Engineer: The target is the antitoxin component of a Bacteroidales toxin-antitoxin system: MANEEILTYLQDVLDAINDVQSCFTDFPDSFDLFERDMMRKCVVERKTEIMGEAINRIRKVEPTLEIPNARAIIDTRNRIIHSYDNVQPAFLWSLVRRHIPQLKKDITRIITDYEELYNREQRITPGN

The starting minibinder is: MSFNQLFNGNPKFRKEVIGALEGLFGGDENPKVTPEFFQDLKEKLRKAKSLEDAEKIIRDAAKEVDIPEEAVEDALEVLPHYFNRAAAQ

Predicted structure:
């Protein structure tokens, strides 16, 4: 029950992370180019908002679940919601370069842990 | 025009610099990175005579609170970007 809902939100986070990273596969390591790239900035903003919403939903269902590197993502979502013109390009750059990769490691590990618990529970409860 | 003249006399440039540092140095679970840390950094930058002086101030402040080197490297890329753009106006 709670595991299925949390797995869904975790997958939403991971999908948004992968969408961001796919936009940067061949992108140069250059803040100057990123700062002028309206489309990539918009993708980072929108996908980070989606990540933050999914993480907030996880926290409502399972308040004790630790997601160590979620703070930058939540802060960005809150900035977008309160004022769309306050998200600095340097902050978005930091999300792409540091915070999203760190979050991906956390989310991947948590998904693996929850999938293992779910599979164990199915083996214990035969045929219902 | 010197860094401090531009920083003190151009609110947009000052806001861009401080906002960028908040974004690049924040977002971690670091109890030393506080509003007071950024206020102190801002006051030091008001006295920076050159871009090089400002870069040293940022590097020294980041060292005091254990800012990750990658974030420091990003700050040192971002600062000249905003400074050169503001100075050209």
């Amino acid at each position: 029950m709670a595991n299925e809902e949390i797995l869904t939100y975790l997958q939403d986070v991971l999908d948004a992370i992968n969408d961001v990273q796919s936009c940067f596969t061949d992108f140069p390591d250059s803040f100057d180019l990123f700062e002028r790239d309206m489309m990539r900035k918009c993708v980072v903003e929108r996908k980070t908002e989606i990540m933050g919403e999914a993480i907030n939903r996880i926290r409502k269902v399972e308040p004790t679940l630790e997601i160590p590197n979620a703070r930058a993502i939540i802060d960005t979502r809150n900035r977008i919601i309160h004022s769309y013109d306050n998200v600095q390009p340097a902050f978005l750059w930091s999300l792409v370069r540091r915070h999203i990769p760190q979050l991906k490691k956390d989310i991947t590990r948590i998904i693996t842990d929850y999938e293992e618990l779910y599979n164990r529970e199915q083996r214990i409860t035969p045929g219902n | 025009m010197s860094f401090n003249q531009l920083f003190n006399g151009n609110p947009k440039f000052r806001k861009e610099v401080i906002g960028a540092l908040e974004g690049l140095f924040g977002g971690d679970e670091n109890p030393k990175v506080t509003p007071e840390f950024f206020q102190d950094l801002k006051e030091k930058l008001r006295k920076a005579k050159s871009l090089e002086d400002a870069e040293k101030i940022i590097r020294d402040a980041a060292k005091e609170v254990d800012i990750p080197e990658e974030a420091v490297e990003d700050a040192l890329e971002v600062l000249p970007h905003y400074f050169n753009r503001a100075a050209a106006q």

Analyst: Every structure and binding outcome here is predicted, and none is measured.

Engineer: Binder Gly27, in a loop, only grazes target Arg71. What would you expect from Gly27Tyr?

Analyst: Expect stronger binding, probably, so this mutant becomes the parent. The tyrosine lies against target Arg71, Ala72, Asp75, Phe91 and His99, likely covering a patch that glycine leaves bare.

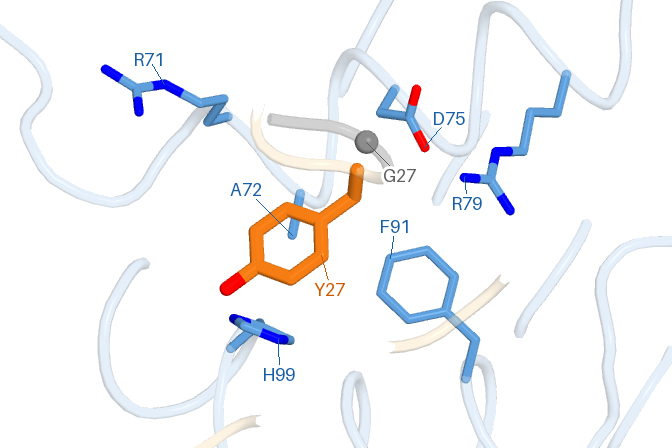
Gly27Tyr near target Arg71, Asp75, Phe91 and His99, with the old residue gray, the new one orange and target residues blue. Each close-up shows one of several predicted models, with close polar atoms joined by dashes; the discussion ignores those that don't recur across predictions.

Engineer: Glu77, in binder helix 5, forms a salt bridge with target Arg97 but sits near the target's similarly charged Asp29. How does Glu77Trp compare with the parent?

Analyst: It is predicted to bind far worse, and no reliable pose emerges. Losing the salt bridge and adding a bulky ring may outweigh any relief from repulsion.

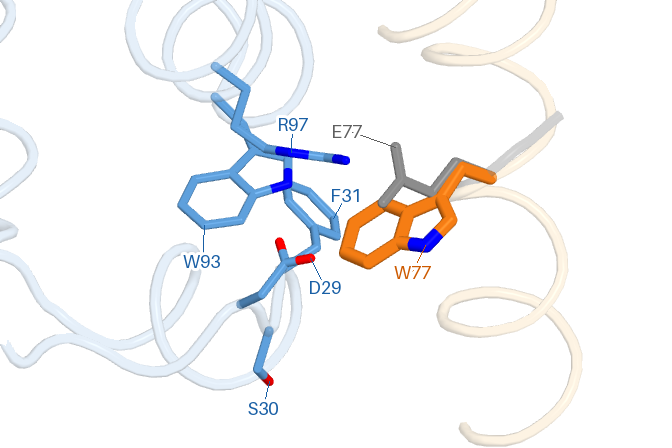
Glu77Trp laid onto the parent's pose, near target Asp29, Trp93 and Arg97.

Engineer: Binder Val78, next along that helix, rests on target Phe31 and Ala90. Does the binder attach better after Val78Trp?

Analyst: No, predicted attachment is much poorer, with no convincing placement on the target. Tryptophan is probably too large for the space valine fills.

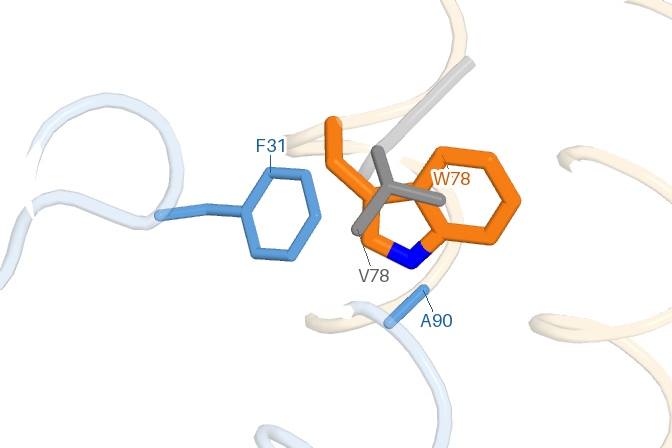
Val78Trp beside target Phe31 and Ala90.

Engineer: Ala20, in binder helix 2, brushes target Gln88 and Ala90. Would Ala20Leu be a stronger or weaker candidate?

Analyst: Weaker, the prediction suggests. Leucine only skims target Ala90, while binder Leu24 loses target Ala90 and Phe91, and binder Tyr27 loses target His99. The extra bulk may nudge these neighbours away.

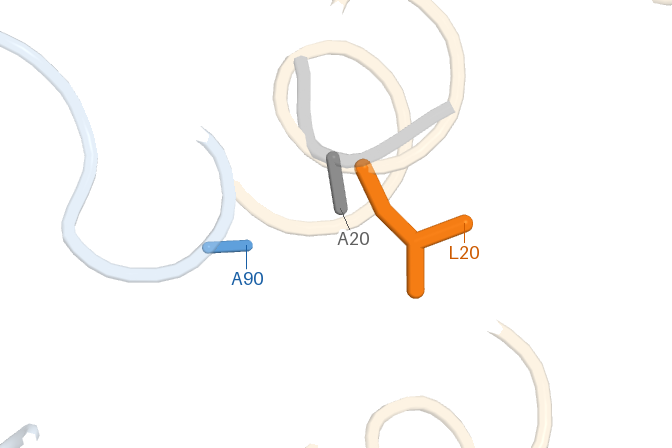
Ala20Leu near target Ala90, with the parent laid onto the new pose.

Engineer: Glu16, also in binder helix 2, lies near another negative charge, target Glu35. If we make Glu16Arg, do we lose affinity?

Analyst: Yes, predicted affinity falls sharply, and the pose becomes uncertain. Reversing the charge looks favorable on paper, so the contacts don't explain this.

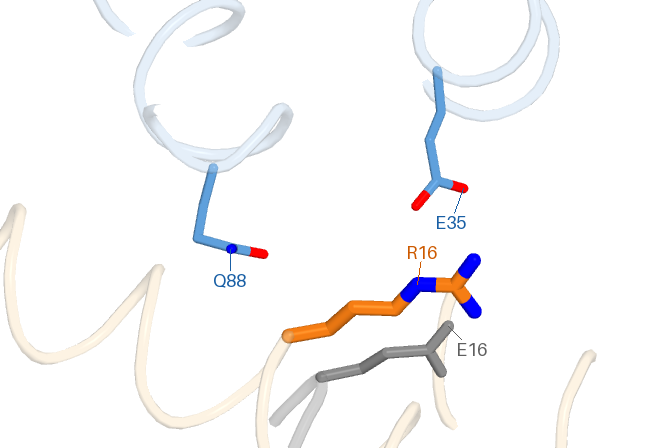
Glu16Arg with target Glu35 and Gln88.

Engineer: Gly23, in the same binder helix, hardly reaches target Arg79 and Phe91. What should we expect from Gly23Ala?

Analyst: Expect tighter binding, and the swap is carried forward. Alanine meets target Gln88 and Phe91, and binder Glu77 gains a hydrogen bond to target Trp93. The methyl group plausibly fills a gap while steadying the helix.

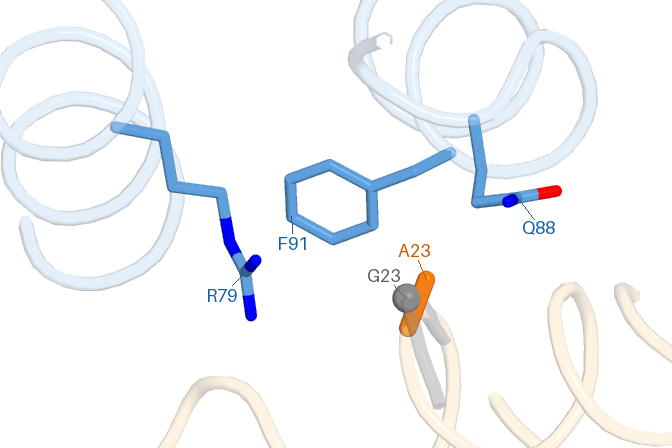
Gly23Ala among target Arg79, Gln88 and Phe91.

Engineer: Its binder neighbour Leu24 sits against target Ala90 and Phe91. Following Leu24Phe, how does binding compare?

Analyst: Modelled binding improves, making this the parent. The pose shifts, and phenylalanine lies on target Trp93 and Ser94, with a backbone hydrogen bond to Arg98. Backbone bonds also form from binder Ala23 to target Ser94 and His99, and from binder Gly26 to target Arg71. Some packing goes, including binder Glu70 against target Arg98, but the ring seems to favor a better overall seating.

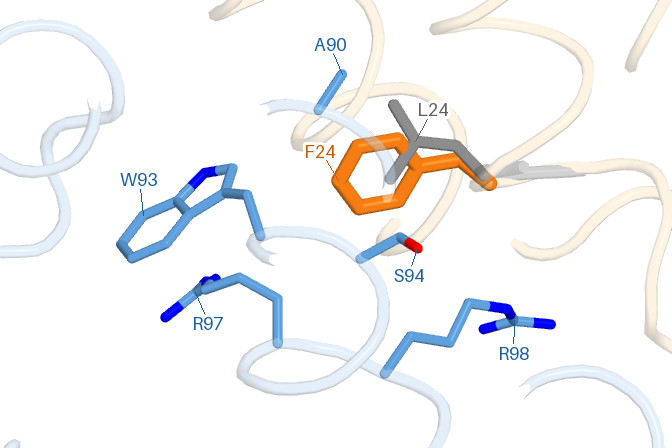
Leu24Phe near target Trp93, Ser94 and Arg98, with the parent laid onto the new pose.

Engineer: With binder Phe24 now on target Trp93 and Ser94, does Phe24Met attach better?

Analyst: No, it is predicted to attach far less well. Methionine keeps target Ser94 and the backbone bond to Arg98, but trades Trp93 for Ala90. Binder Ala23 and Tyr27 both lose target His99. A flexible chain may not hold the pose as a flat ring does.

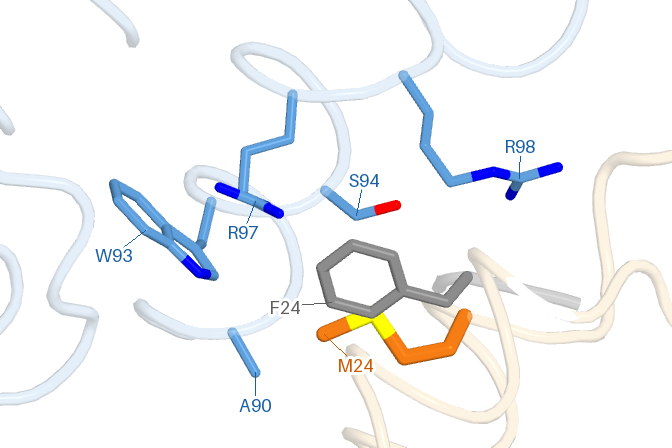
Phe24Met with target Ala90, Trp93, Ser94 and Arg98.

Engineer: Pro68, in a binder loop, makes faint contact with target Arg98. Is Pro68Phe a stronger or weaker candidate?

Analyst: Much weaker in the prediction, with no dependable pose. Proline's rigidity may shape this loop, or the larger ring may not fit.

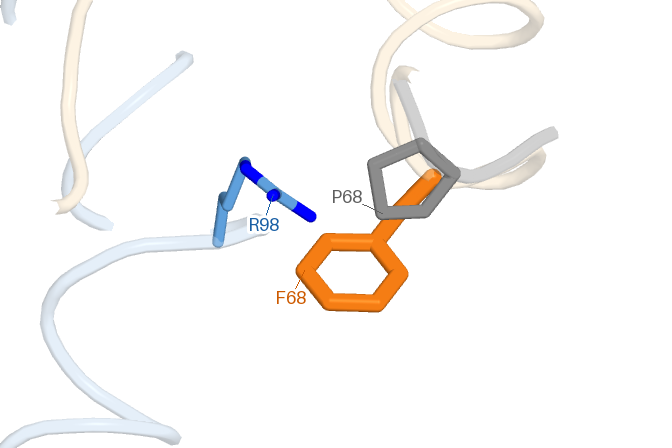
Pro68Phe laid onto the parent's pose, beside target Arg98.

Engineer: Gly19, in binder helix 2, just skims target Gln88 and Phe91. Does Gly19Arg cost affinity?

Analyst: Yes, computed affinity drops steeply. Arginine meets target Gln88 and hydrogen-bonds to the backbone of Asp85. However, binder Ala23 and Gly26 lose their backbone bonds to target Ser94 and Arg71, respectively. Accommodating the long side chain probably disturbs more valuable contacts than it adds.

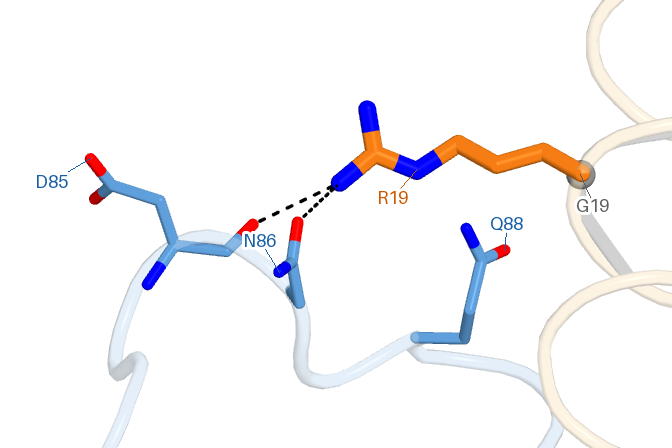
Gly19Arg near target Asp85, Asn86 and Gln88, with the parent laid onto the new pose.

Engineer: Binder Tyr27 covers target Arg71, Ala72, Asp75, Phe91 and His99. What would you expect from Tyr27Leu?

Analyst: Expect roughly unchanged binding, so tyrosine stays. Leucine still reaches target Ala72, Phe91 and His99, while binder Ala23 and Phe24 pick up target Ala90. Hydrophobic coverage seems to matter more here than tyrosine's ring or hydroxyl.

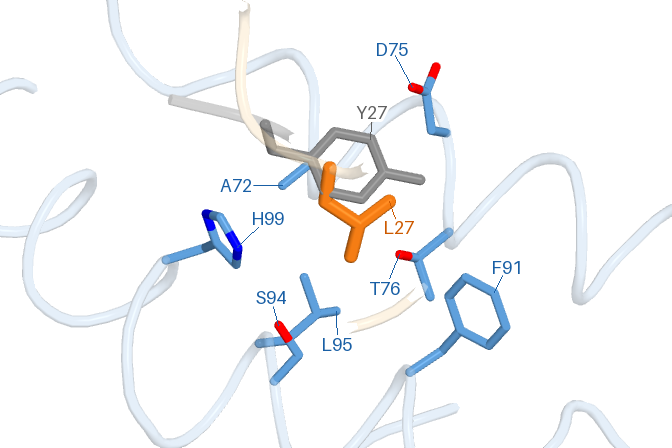
Tyr27Leu among target Ala72, Asp75, Phe91 and His99.

Engineer: Pro80, in binder helix 5, has no consistent contact with the target. How does Pro80Ala compare with the parent?

Analyst: It is predicted to bind better and is kept. Alanine makes no lasting contact either, but binder Pro68 settles against target Arg98, and binder Glu77 stops packing against target Ser30 and Phe31. Those changes offer no clear explanation. Removing proline may regularize the helix by restoring a backbone hydrogen-bond donor.

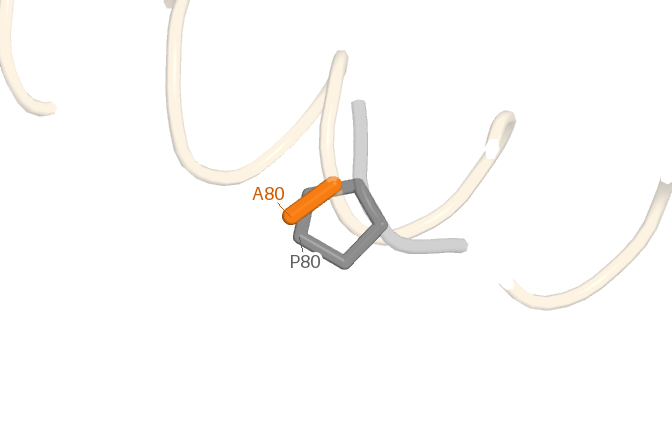
Pro80Ala, with no target residue close enough to draw.

Engineer: In this parent, Phe24 still lies on target Trp93 and Ser94, with its backbone bond to Arg98. Would Phe24Leu be stronger or weaker?

Analyst: Weaker, by the prediction. Of those target partners, leucine retains only Ser94, and binder Tyr27 loses a backbone bond to target Arg71. Both leucine and methionine miss target Trp93, which suggests that aromatic packing matters here.

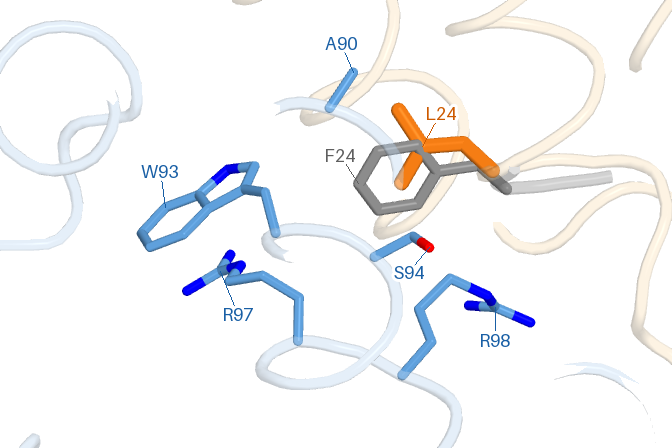
Phe24Leu with target Trp93, Ser94 and Arg98.

Engineer: Binder Ala23 touches target Phe91 and makes backbone bonds to Ser94 and His99. If we make Ala23Phe, do we lose affinity?

Analyst: No, predicted affinity is about level, and alanine stays. Phenylalanine spreads over target Gln88, Ala90 and Phe91 and keeps the His99 bond, but loses the one to Ser94. Added packing and lost hydrogen bonding may cancel out.

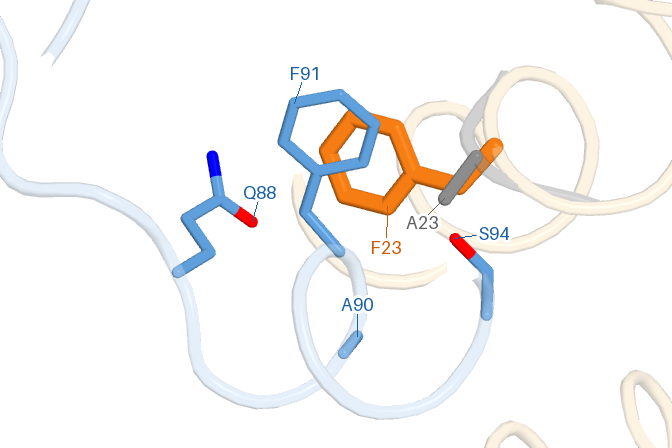
Ala23Phe beside target Gln88, Ala90, Phe91 and Ser94.

Engineer: Asp74, in binder helix 5, lies against target Arg97 in a salt bridge. What do you expect from Asp74Glu?

Analyst: Expect similar binding, leaving the parent unchanged. Glutamate preserves the packing and salt bridge, though it approaches the target's negative Asp29. Either acid seems able to serve target Arg97.

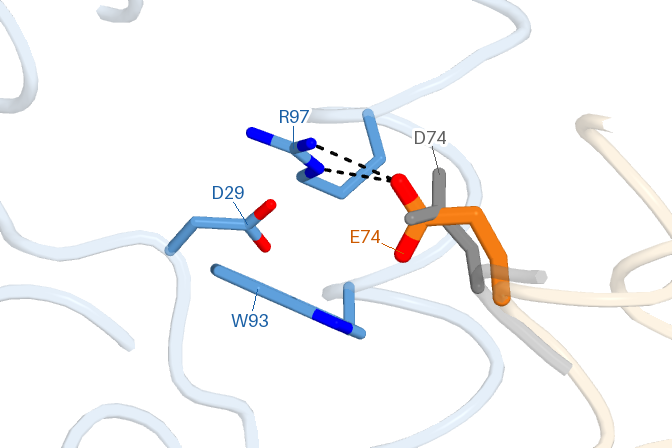
Asp74Glu with target Asp29, Trp93 and Arg97.

Engineer: Ala71, in the same binder helix, rests against target Arg98. Does Ala71Lys attach better?

Analyst: No, modelled attachment is about as before, so the swap is not kept. Lysine still touches target Arg98, which gains contacts with binder Glu70 but loses its salt bridge to binder Asp28. The exchange appears roughly even.

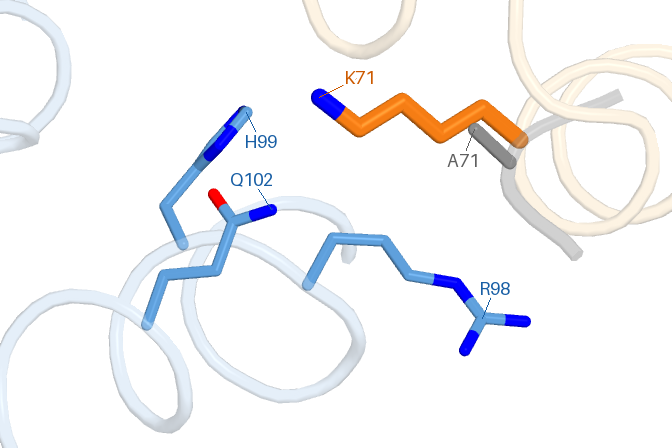
Ala71Lys near target Arg98, His99 and Gln102.

Engineer: Binder Val78 now leans only on target Phe31. Is Val78Trp a stronger or weaker candidate in this parent?

Analyst: Far weaker in the prediction, again without a trustworthy pose. Even after the binder's shift, there seems to be no room for tryptophan.

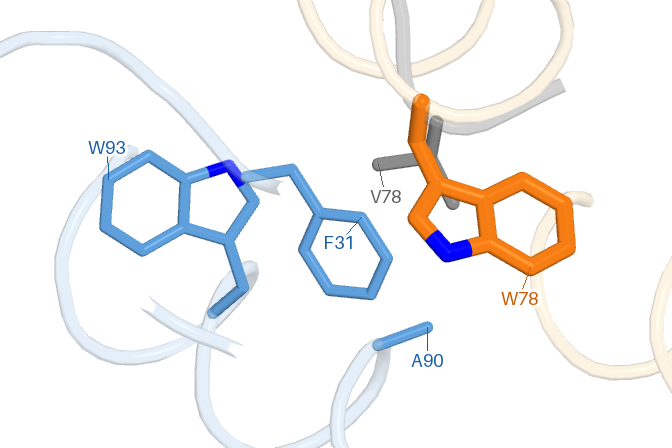
Val78Trp laid onto the parent's pose, near target Phe31, Ala90 and Trp93.

Engineer: Which design is best overall?

Analyst: The one combining Gly23Ala, Leu24Phe, Gly27Tyr and Pro80Ala. It has a confidently modelled interface and is predicted to bind far better than the start: MSFNQLFNGNPKFRKEVIGALEAFFGYDENPKVTPEFFQDLKEKLRKAKSLEDAEKIIRDAAKEVDIPEEAVEDALEVLAHYFNRAAAQ

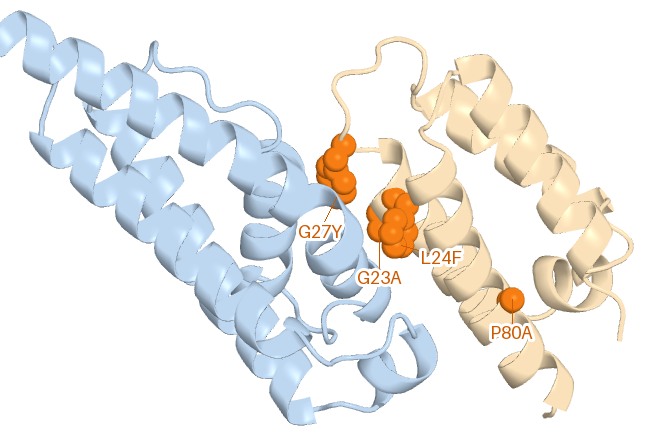
The final complex, with the target pale blue, the binder pale orange and side chains that differ from the start as orange spheres.

Engineer: What does this target want from a binder?

Analyst: The predictions favor an aromatic ring at binder position 24, against target Trp93 and Ser94, and a sizeable hydrophobic group at 27, tyrosine or leucine, over target Ala72, Phe91 and His99. At binder position 23, alanine suffices to reach target Phe91, and phenylalanine does about as well.

Along helix 5, they favor compact valine at 78 against target Phe31, alanine over proline at 80, and keeping glutamate at 77, while either acid at 74 pairs with target Arg97. Binder His81 and Tyr82 also cover target Phe31, and binder Lys15, Asp28 and Arg85 form salt bridges with target Asp85, Arg98 and Glu35, respectively, though no swap probes their importance.

The predictions argue against methionine or leucine at binder position 24, tryptophan at 77 or 78, and phenylalanine at 68. They also disfavor arginine at 16 or 19 and leucine at 20, so a nearby opposite charge or a faint contact is not enough reason to add a larger side chain.